# Fitting a helical minibinder to an Ecp2 effector domain

How does a helix grip a protein surface made largely of beta strands? On our target, an Ecp2 effector protein domain-containing protein from Sordariomycetes, glycines and alanines leave backbone exposed among greasy, polar and acidic side chains. A binder has to repay the cost of stripping water from that mixed surface.

The target sequence: MHASRTFTSIALALFGAQAANAWLLEFWGTQSNCAKQGNSAADNSAGGLSGDSNSCMMAYYDLKAMKVTEWDDKCTVKVYAGDSLDCRGEVIYEKTKEEAKDDGELADSEDGAYMCLTGLAGHPGPYYASYEC

Our starting minibinder, 85 residues long: HAREALREIFDTLNLVMAMFVELPAEPEAVIEVLKGLKDKIAKHLGDMSKEVKKVQRRMAKKIKKQVEDPEAKKILQEIQDILAQ

The predicted pose of the binder on its target:
């Protein structure tokens, strides 16, 4: 077990300079349209450098669709509902890109670099999200 | 250093978007934040990959579509133009 910290440090050093890309989360609460070209006006959005987490961001007061652009393979998207406090509500979505793909949740995308998820229903808002790497 | 500056730029873009969603600061405060953001983007443009510029430009464009104040719209257009370089 003690050797794992050493290996973790080496792995982090190897990846510490590689963050050339960026990710973008977009949220629709008033329309259930993720726009096929990725150009529709989202009700809210947040982004960051590839490999960087965002531990809590507001999604919107309602959430009918979410799009993740340049979703990093190792990062988990979580959505929280039903709490007026940031990211303390019920986790109603929690997946990596691969898990979302395996569950058939990738929507049509013209870029291939992102996915669109619709039908996040059955929970009261407001909604918050995290991008956890 | 460069990575930290780029992270701060993303944090500011996220903040400005949240100002419109979570009910806003005064237009003067938003304009002041946008002026600082423009200067910081211009200062660090050479540190940005093509992909970082593309995402930040998309974010600025989305904010501009939600903004009504003409001065804020102008600054957001200037930011988009800088990021298109």
């Amino acid at each position: 077990m003690h050797a794992s910290r050493t290996f973790t440090s080496i792995a982090l050093a190897l990846f510490g300079a590689q963050a050339a890309n960026a990710w973008l989360l977009e949220f629709w609460g008033t329309q259930s349209n993720c726009a096929k070209q990725g150009n529709s006006a989202a009700d809210n959005s947040a982004g960051g450098l590839s490999g960087d987490s965002n531990s809590c961001m507001m999604a919107y007061y309602d959430l009918k669709a979410m799009k993740v652009t340049e979703w990093d393979d190792k990062c988990t998207v979580k959505v929280y509902a039903g709490d007026s406090l940031d990211c303390r509500g019920e986790v109603i979505y929690e997946k990596t890109k691969e898990e979302a793909k395996d569950d058939g949740e990738l929507a049509d995308s013209e870029d291939g670099a992102y996915m669109c998820l619709t039908g996040l229903a059955g929970h009261p808002g407001p909604y918050y999200a995290s991008y956890e790497c | 250093h460069a990575r930290e500056a780029l992270r701060e730029i993303f944090d500011t873009l996220n903040l400005v978007m949240a100002m419109f969603v979570e009910l806003p600061a005064e237009p003067e405060a938003v304009i002041e934040v946008l002026k600082g953001l423009k200067d910081k983007i211009a200062k660090h443009l050479g540190d940005m990959s093509k992909e970082v510029k593309k995402v930040q430009r998309r974010m600025a464009k989305k904010i501009k579509k939600q903004v009504e104040d003409p001065e804020a719209k102008k600054i957001l257009q200037e930011i988009q133009d800088i990021l298109a370089q």

All structures and binding effects here are computed rather than measured, so they may be mistaken. Each step applies one or two swaps to the best design so far and is judged against it. Swaps are always in the binder, and they carry forward only when I say so.

## 1. Phe10 to Tyr

Phe10, in the binder's first helix, lies against the target's Ala22, Gly47, Gly48 and Leu49. Were the binder to take on tyrosine here, the predicted result would be a large loss of binding. No reliable bound arrangement emerges, so I can only suspect that the added hydroxyl is hard to bury.

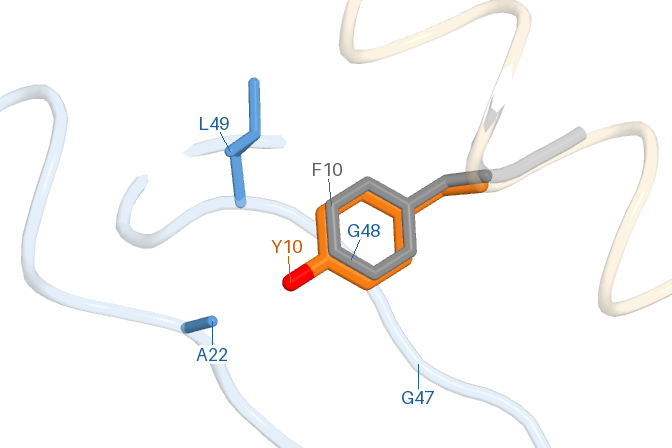
Phe10 to Tyr, with the old side chain gray, the new one orange, and the target's Ala22, Gly47, Gly48 and Leu49 blue. Throughout, dashed lines are the polar contacts of just the one model drawn; the discussion ignores those that don't recur across predictions.

## 2. Arg7 to Glu and Glu51 to Lys

Arg7, in the first helix, forms a salt bridge with the target's Asp52; Glu51, in the third, touches the target's Asn21. If both charges are reversed, binding is likely to be comparable. Glu7 now puts a negative charge beside Asp52, while Lys51 still touches Asn21. A penalty and a benefit may be cancelling.

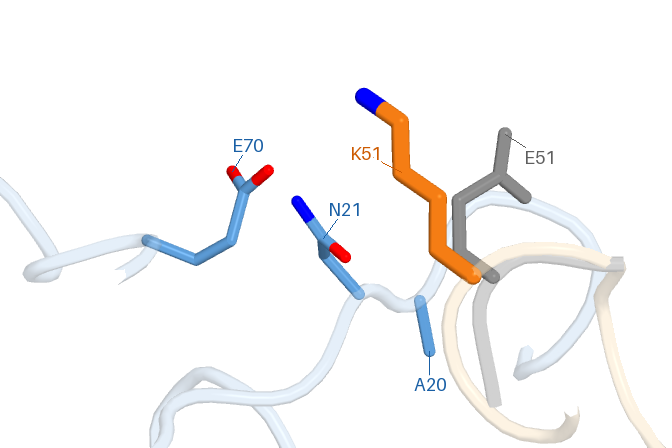
Glu51 to Lys beside the target's Ala20, Asn21 and Glu70.

## 3. Phe10 to Leu

Leucine replaces the ring covering the target's Ala22 and Gly47 through Leu49. Benchmarked against the best design so far, this variant ranks lower for predicted binding. Leucine reaches only Gly48 and Leu49, suggesting that a branched side chain covers this patch less well than a flat ring.

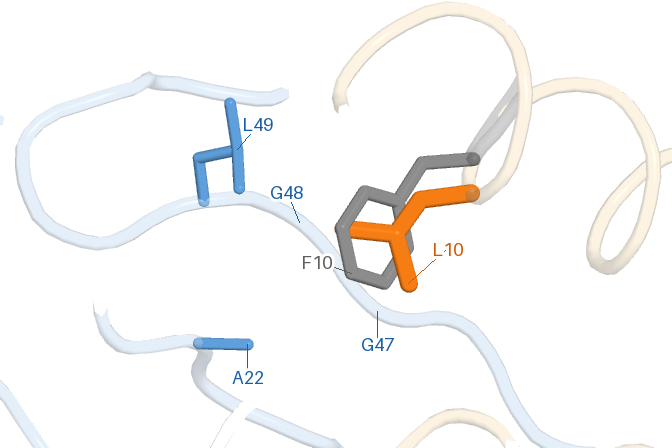
Phe10 to Leu with the target's Ala22, Gly47, Gly48 and Leu49.

## 4. Phe20 to Val and Glu51 to Lys

Phe20, in the first helix, has no lasting contact with the target, and Glu51 rests against the target's Asn21. If I had to sum up the prediction for this pair in a word, it'd be better. Both swaps carry forward.

Val20 also lacks a steady partner, and Lys51 keeps Asn21, so the contacts don't explain the gain. Lysine may suit the target's nearby Glu70, but neither swap is tested alone.

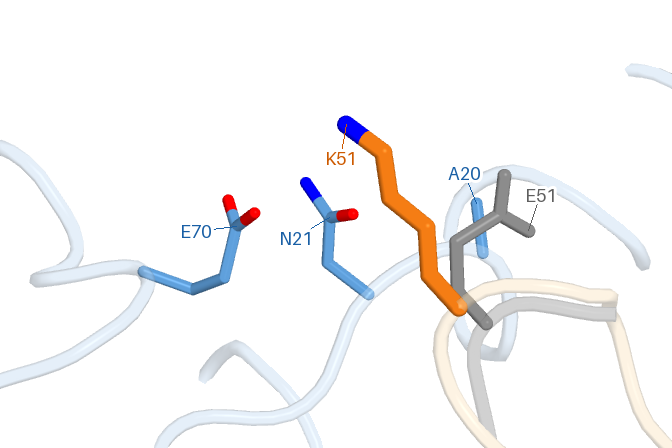
Glu51 to Lys near the target's Ala20, Asn21 and Glu70.

## 5. Ala2 to Glu

Ala2 sits at the start of the first helix, without a regular partner on the target. The model's output for glutamate here is essentially unaltered binding. Glu2 finds no partner either, which probably explains the indifference.

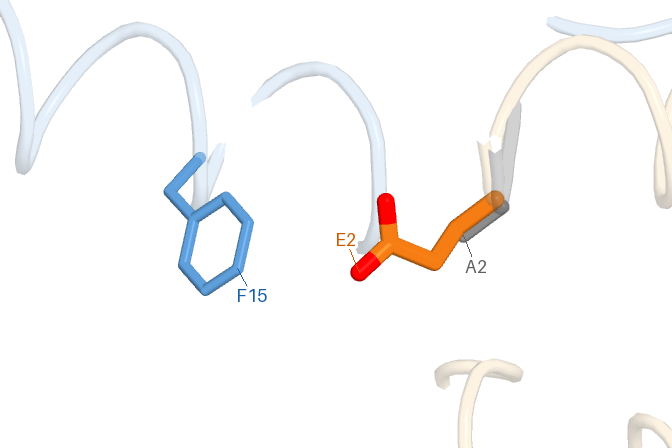
Ala2 to Glu, shown with the target's Phe15.

## 6. Arg7 to Glu and Asp39 to Ala

Arg7 pairs with the target's Asp52, while Asp39, in the binder's second helix, lies outside the interface. Were the binder to take on both swaps, we would expect a loss of binding. Glu7 again brings like charges together. That is the likelier cause, now without a newly added Lys51 that might offset it, though Ala39 could contribute.

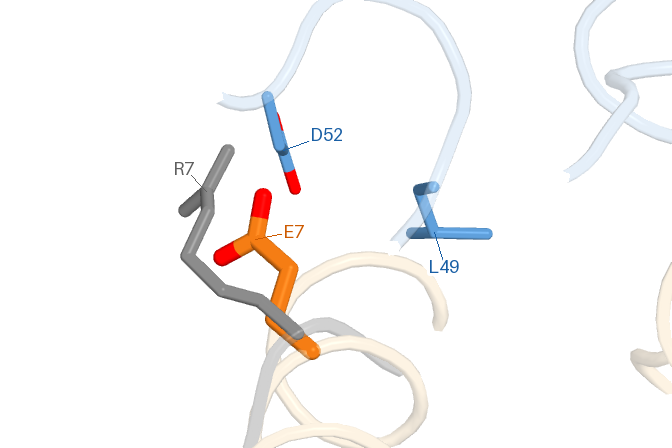
Arg7 to Glu beside the target's Leu49 and Asp52.

## 7. Phe10 to Leu and Met59 to Gln

Phe10 covers the target's glycine patch, and Met59 reaches from the third helix to the target's Leu24 and Gly47. If these swaps are made, binding is likely to be much poorer. Neither new side chain touches Gly47, and the binder shifts on the target. Leucine alone cost less in an earlier design, so the polar glutamine probably adds to the damage.

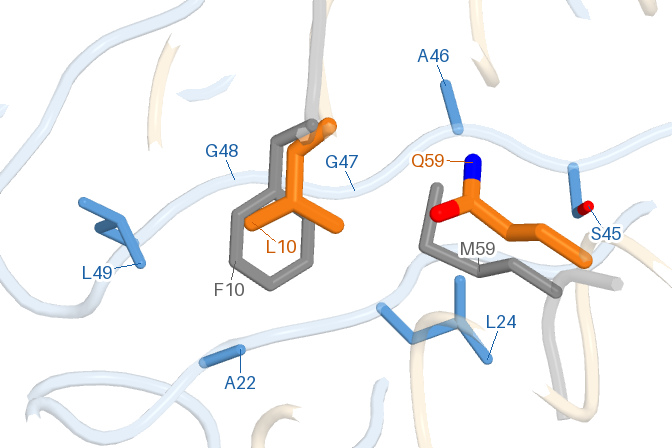
Phe10 to Leu and Met59 to Gln with target residues including Ala22, Leu24, Gly47 and Leu49.

## 8. Val21 to Met and Lys65 to Gly

Val21, in the first helix, nestles against the target's Asn44 and Tyr60, and its backbone hydrogen-bonds to Tyr61. Lys65, in the third, grazes the target's Ala41. Against the best design so far, this variant ranks far lower for predicted binding.

Met21 loses Asn44, Gly65 has no steady contact, and the binder's Lys62 parts from the target's Glu26. Methionine may fit badly, glycine may loosen the helix, or both.

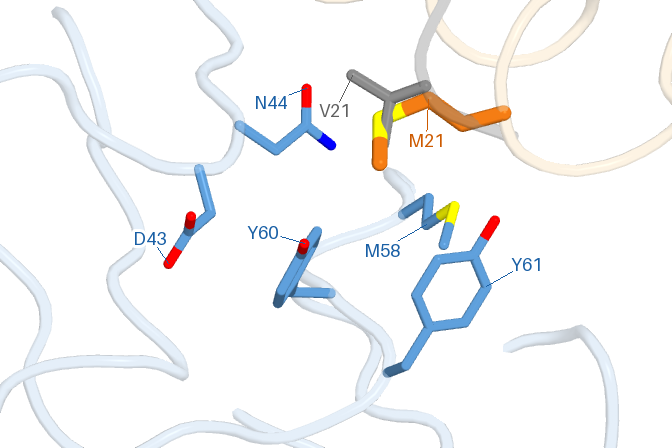
Val21 to Met near the target's Asn44, Tyr60 and Tyr61.

## 9. Met17 to Arg

Met17, in the first helix, leans on the target's Asn44. For arginine here, the model reports severely impaired binding. Arg17 keeps that contact and adds hydrogen bonds to the target backbone at Ser45 and Met58, but the binder's Asn14 and Val21 both lose packing. The new bonds apparently cannot pay for disturbing the neighbours.

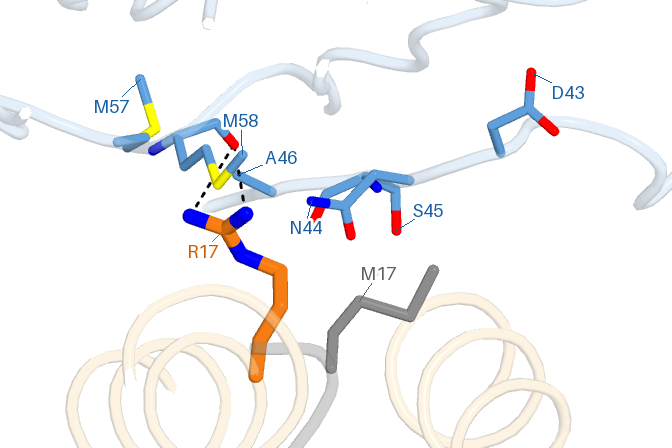
Met17 to Arg with the target's Asn44, Ser45 and Met58.

## 10. Arg7 to Tyr

Arg7 offers a positive charge to the target's Asp52. Were tyrosine to take its place, the computed result would be a large loss of binding. The ring touches Asp52 but cannot form the salt bridge, which suggests that charge is what this site rewards.

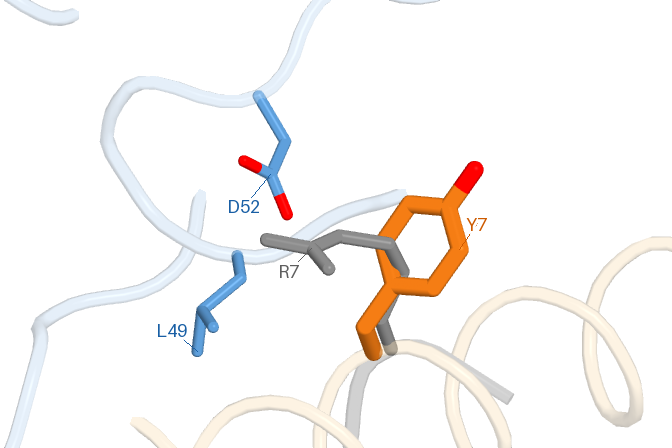
Arg7 to Tyr beside the target's Leu49 and Asp52.

## 11. Arg3 to Gly and Lys51 to Arg

Arg3, in the first helix, touches the target's Leu49, hydrogen-bonds to its Ser50 backbone and pairs with its Asp52. Lys51 meets the target's Asn21. If both swaps are made, binding is likely to be poorer.

Gly3 only brushes Leu49, while Arg51 keeps Asn21 and gains a salt bridge to the target's Glu70. Losing Arg3 looks like the main cost.

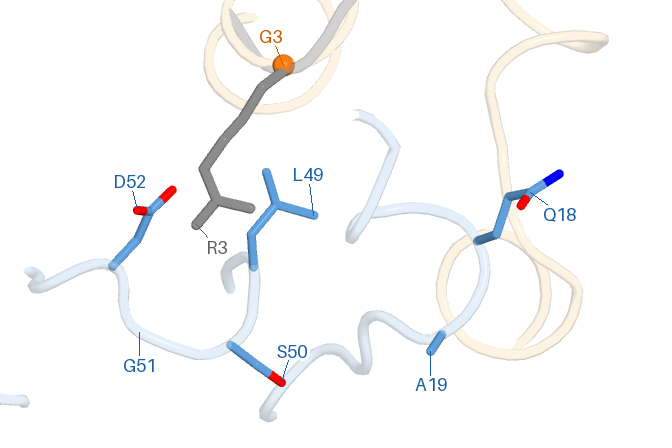
Arg3 to Gly near the target's Leu49, Ser50 and Asp52.

## 12. Phe10 to Tyr

This swap returns in the design carrying Val20 and Lys51, where Phe10 still covers the target's Ala22 and Gly47 through Leu49. My word for the prediction is worse, and by a wide margin. This time the modelled tyrosine touches the same residues, so lost contacts aren't the explanation. Burying a hydroxyl without a partner remains a plausible one.

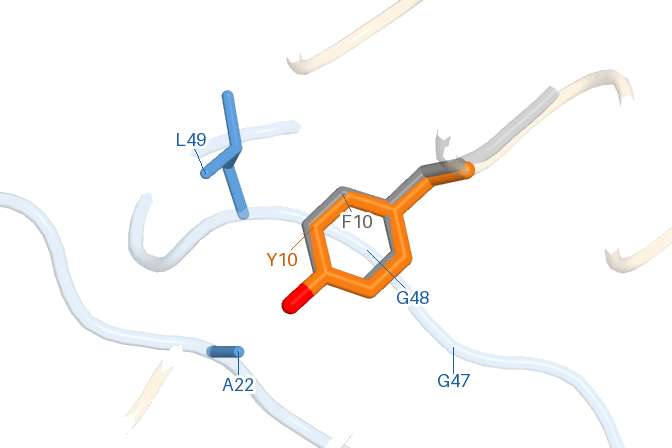
Phe10 to Tyr against the target's Ala22, Gly47, Gly48 and Leu49.

## 13. Phe10 to Gln

Now a polar amide replaces the ring on that same patch. The model's verdict is greatly impaired binding. Gln10 touches only the target's two glycines, and the binder's Met59 loses its contact with the target's Gly47. The patch seems to need broad, nonpolar cover.

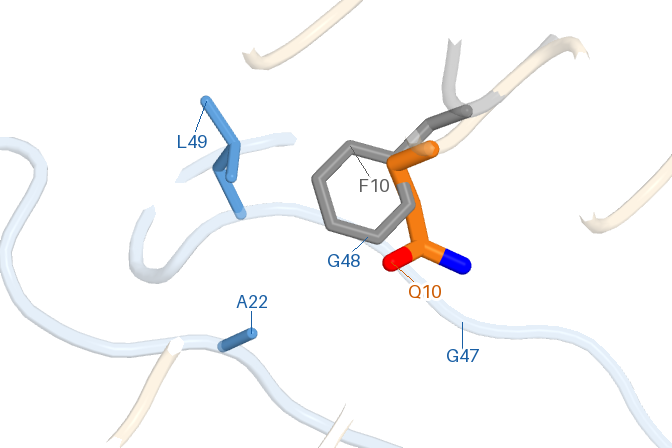
Phe10 to Gln with the target's Ala22, Gly47, Gly48 and Leu49.

## 14. Ala2 to Thr and Lys51 to Arg

Ala2 has no steady partner, and Lys51 lies against the target's Asn21. Were the binder to adopt both swaps, we would expect little change in binding. Thr2 stays unengaged, and Arg51 preserves both contact and charge. That tolerance points further toward Gly3 as the problem in step 11.

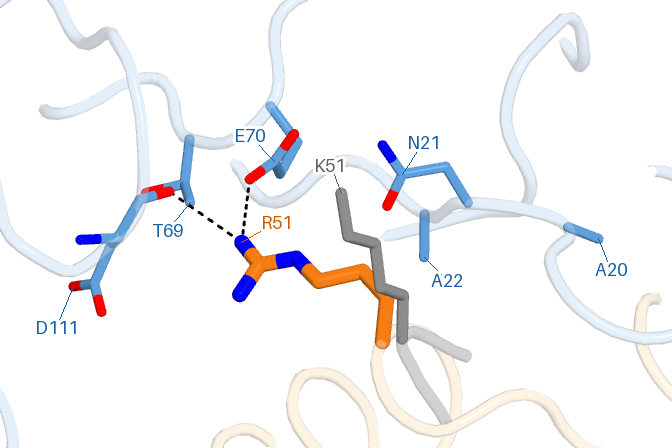
Lys51 to Arg near the target's Asn21, Glu70 and Asp111.

## 15. Phe10 to Lys and Lys62 to Tyr

Phe10 covers the glycine patch; Lys62, in the third helix, touches the target's Ala42 and forms a salt bridge with its Glu26. If these swaps are made, binding is likely to be far poorer. The complex is too uncertain to read contacts from. Given the other swaps at position 10, I suspect the charge there, but cannot separate its effect from that of Tyr62.

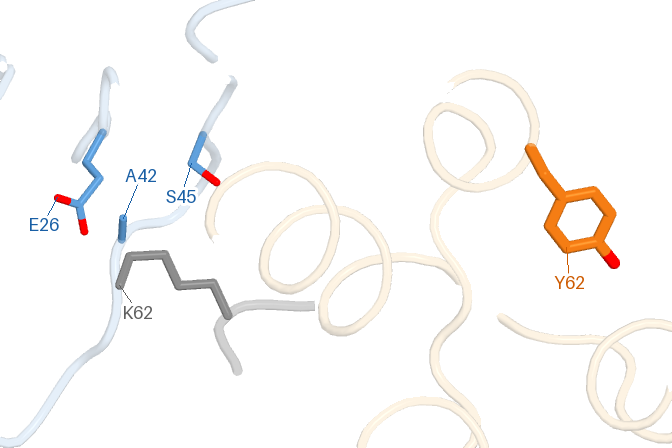
Lys62 to Tyr, overlaid on the earlier design's pose, with the target's Glu26, Ala42 and Ser45.

## 16. Asn14 to Gln and Lys51 to Ile

Asn14, in the first helix, touches the target's Ala46 and hydrogen-bonds to its Gly47 backbone. Lys51 contacts the target's Asn21. Compared with the best design so far, this pair ranks far lower for predicted binding.

Gln14 bonds to the target's Asn54 instead, and Ile51 meets the target's Ala22 and Glu70. One extra carbon may carry the amide past its backbone partner, although removing the charge at 51 could also matter.

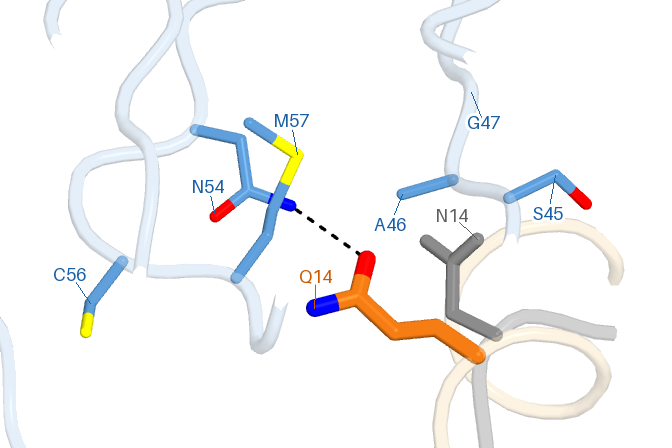
Asn14 to Gln with the target's Ala46, Gly47 and Asn54.

## 17. Asn14 to Phe and Lys62 to Tyr

Rings replace Asn14, which bonds to the target's Gly47 backbone, and Lys62, which pairs with the target's Glu26. Summed up briefly, the prediction is much worse. The binder finds no trustworthy placement. Bulky rings may crowd these polar sites, but I can't divide the blame.

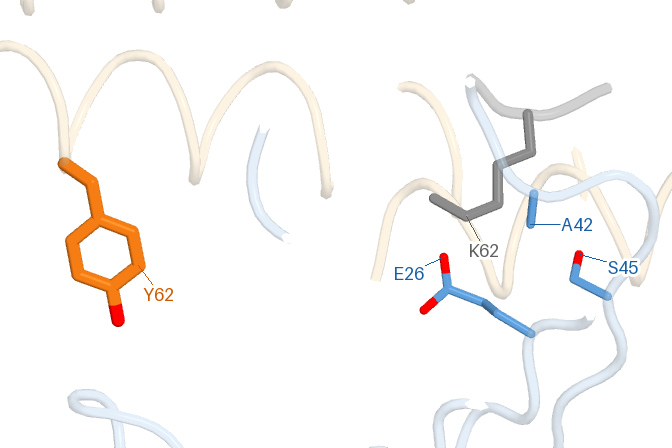
Lys62 to Tyr, superimposed on the earlier design's pose, beside the target's Glu26, Ala42 and Ser45.

## 18. Lys62 to Asn

Lys62 touches the target's Ala42 and makes its salt bridge to the target's Glu26. The model's output for asparagine is improved binding, and the swap is kept.

Asn62 hydrogen-bonds to the target's Glu26, Ser45 and Ala42 backbone. Meanwhile, the binder's Arg58 takes over the salt bridge to Glu26, and its Lys51 pairs with the target's Glu70. The short amide seems to add close polar contacts while a neighbour supplies the charge.

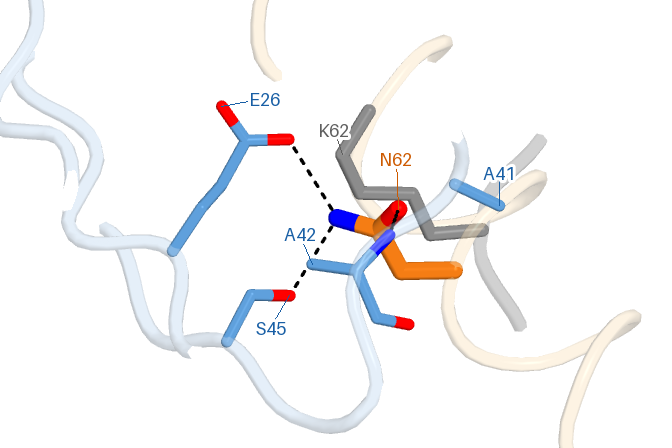
Lys62 to Asn with the target's Glu26, Ala41, Ala42 and Ser45.

## What this target wants

The best design overall carries Phe20 to Val, Glu51 to Lys and Lys62 to Asn. It is predicted to bind far better than the start, with a confidently modelled interface.

Its sequence: HAREALREIFDTLNLVMAMVVELPAEPEAVIEVLKGLKDKIAKHLGDMSKKVKKVQRRMAKNIKKQVEDPEAKKILQEIQDILAQ

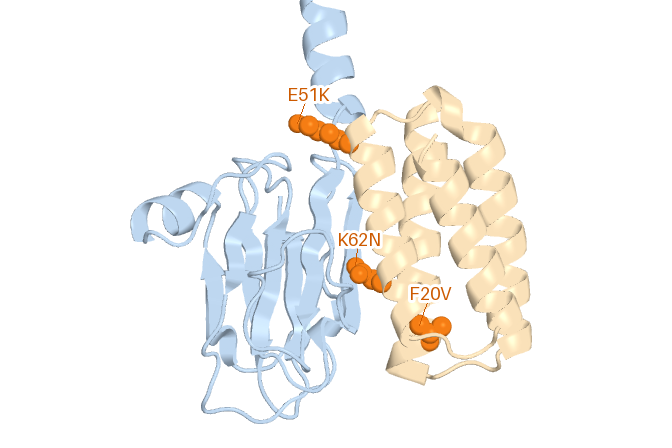
The final complex, with the target pale blue, the binder pale orange, and side chains that differ from the start as orange spheres.

On the binder's first helix, the predictions favor phenylalanine at 10, over the target's glycines, and arginines at 3 and 7, beside its Asp52. They also favor keeping Asn14 for its backbone hydrogen bond, and Met17 and Val21 for packing around the target's Asn44. On the third helix, they favor a positive charge at 51, nonpolar methionine at 59 and a short amide at 62. The evidence for positions 3, 14, 21, 51 and 59 comes from paired swaps and is less certain, while position 2 tolerates both replacements tried.

The predictions argue against polar or smaller side chains at 10, against giving up the positive charges facing the target's Asp52, and against buying hydrogen bonds at 17 at the expense of neighbouring packing.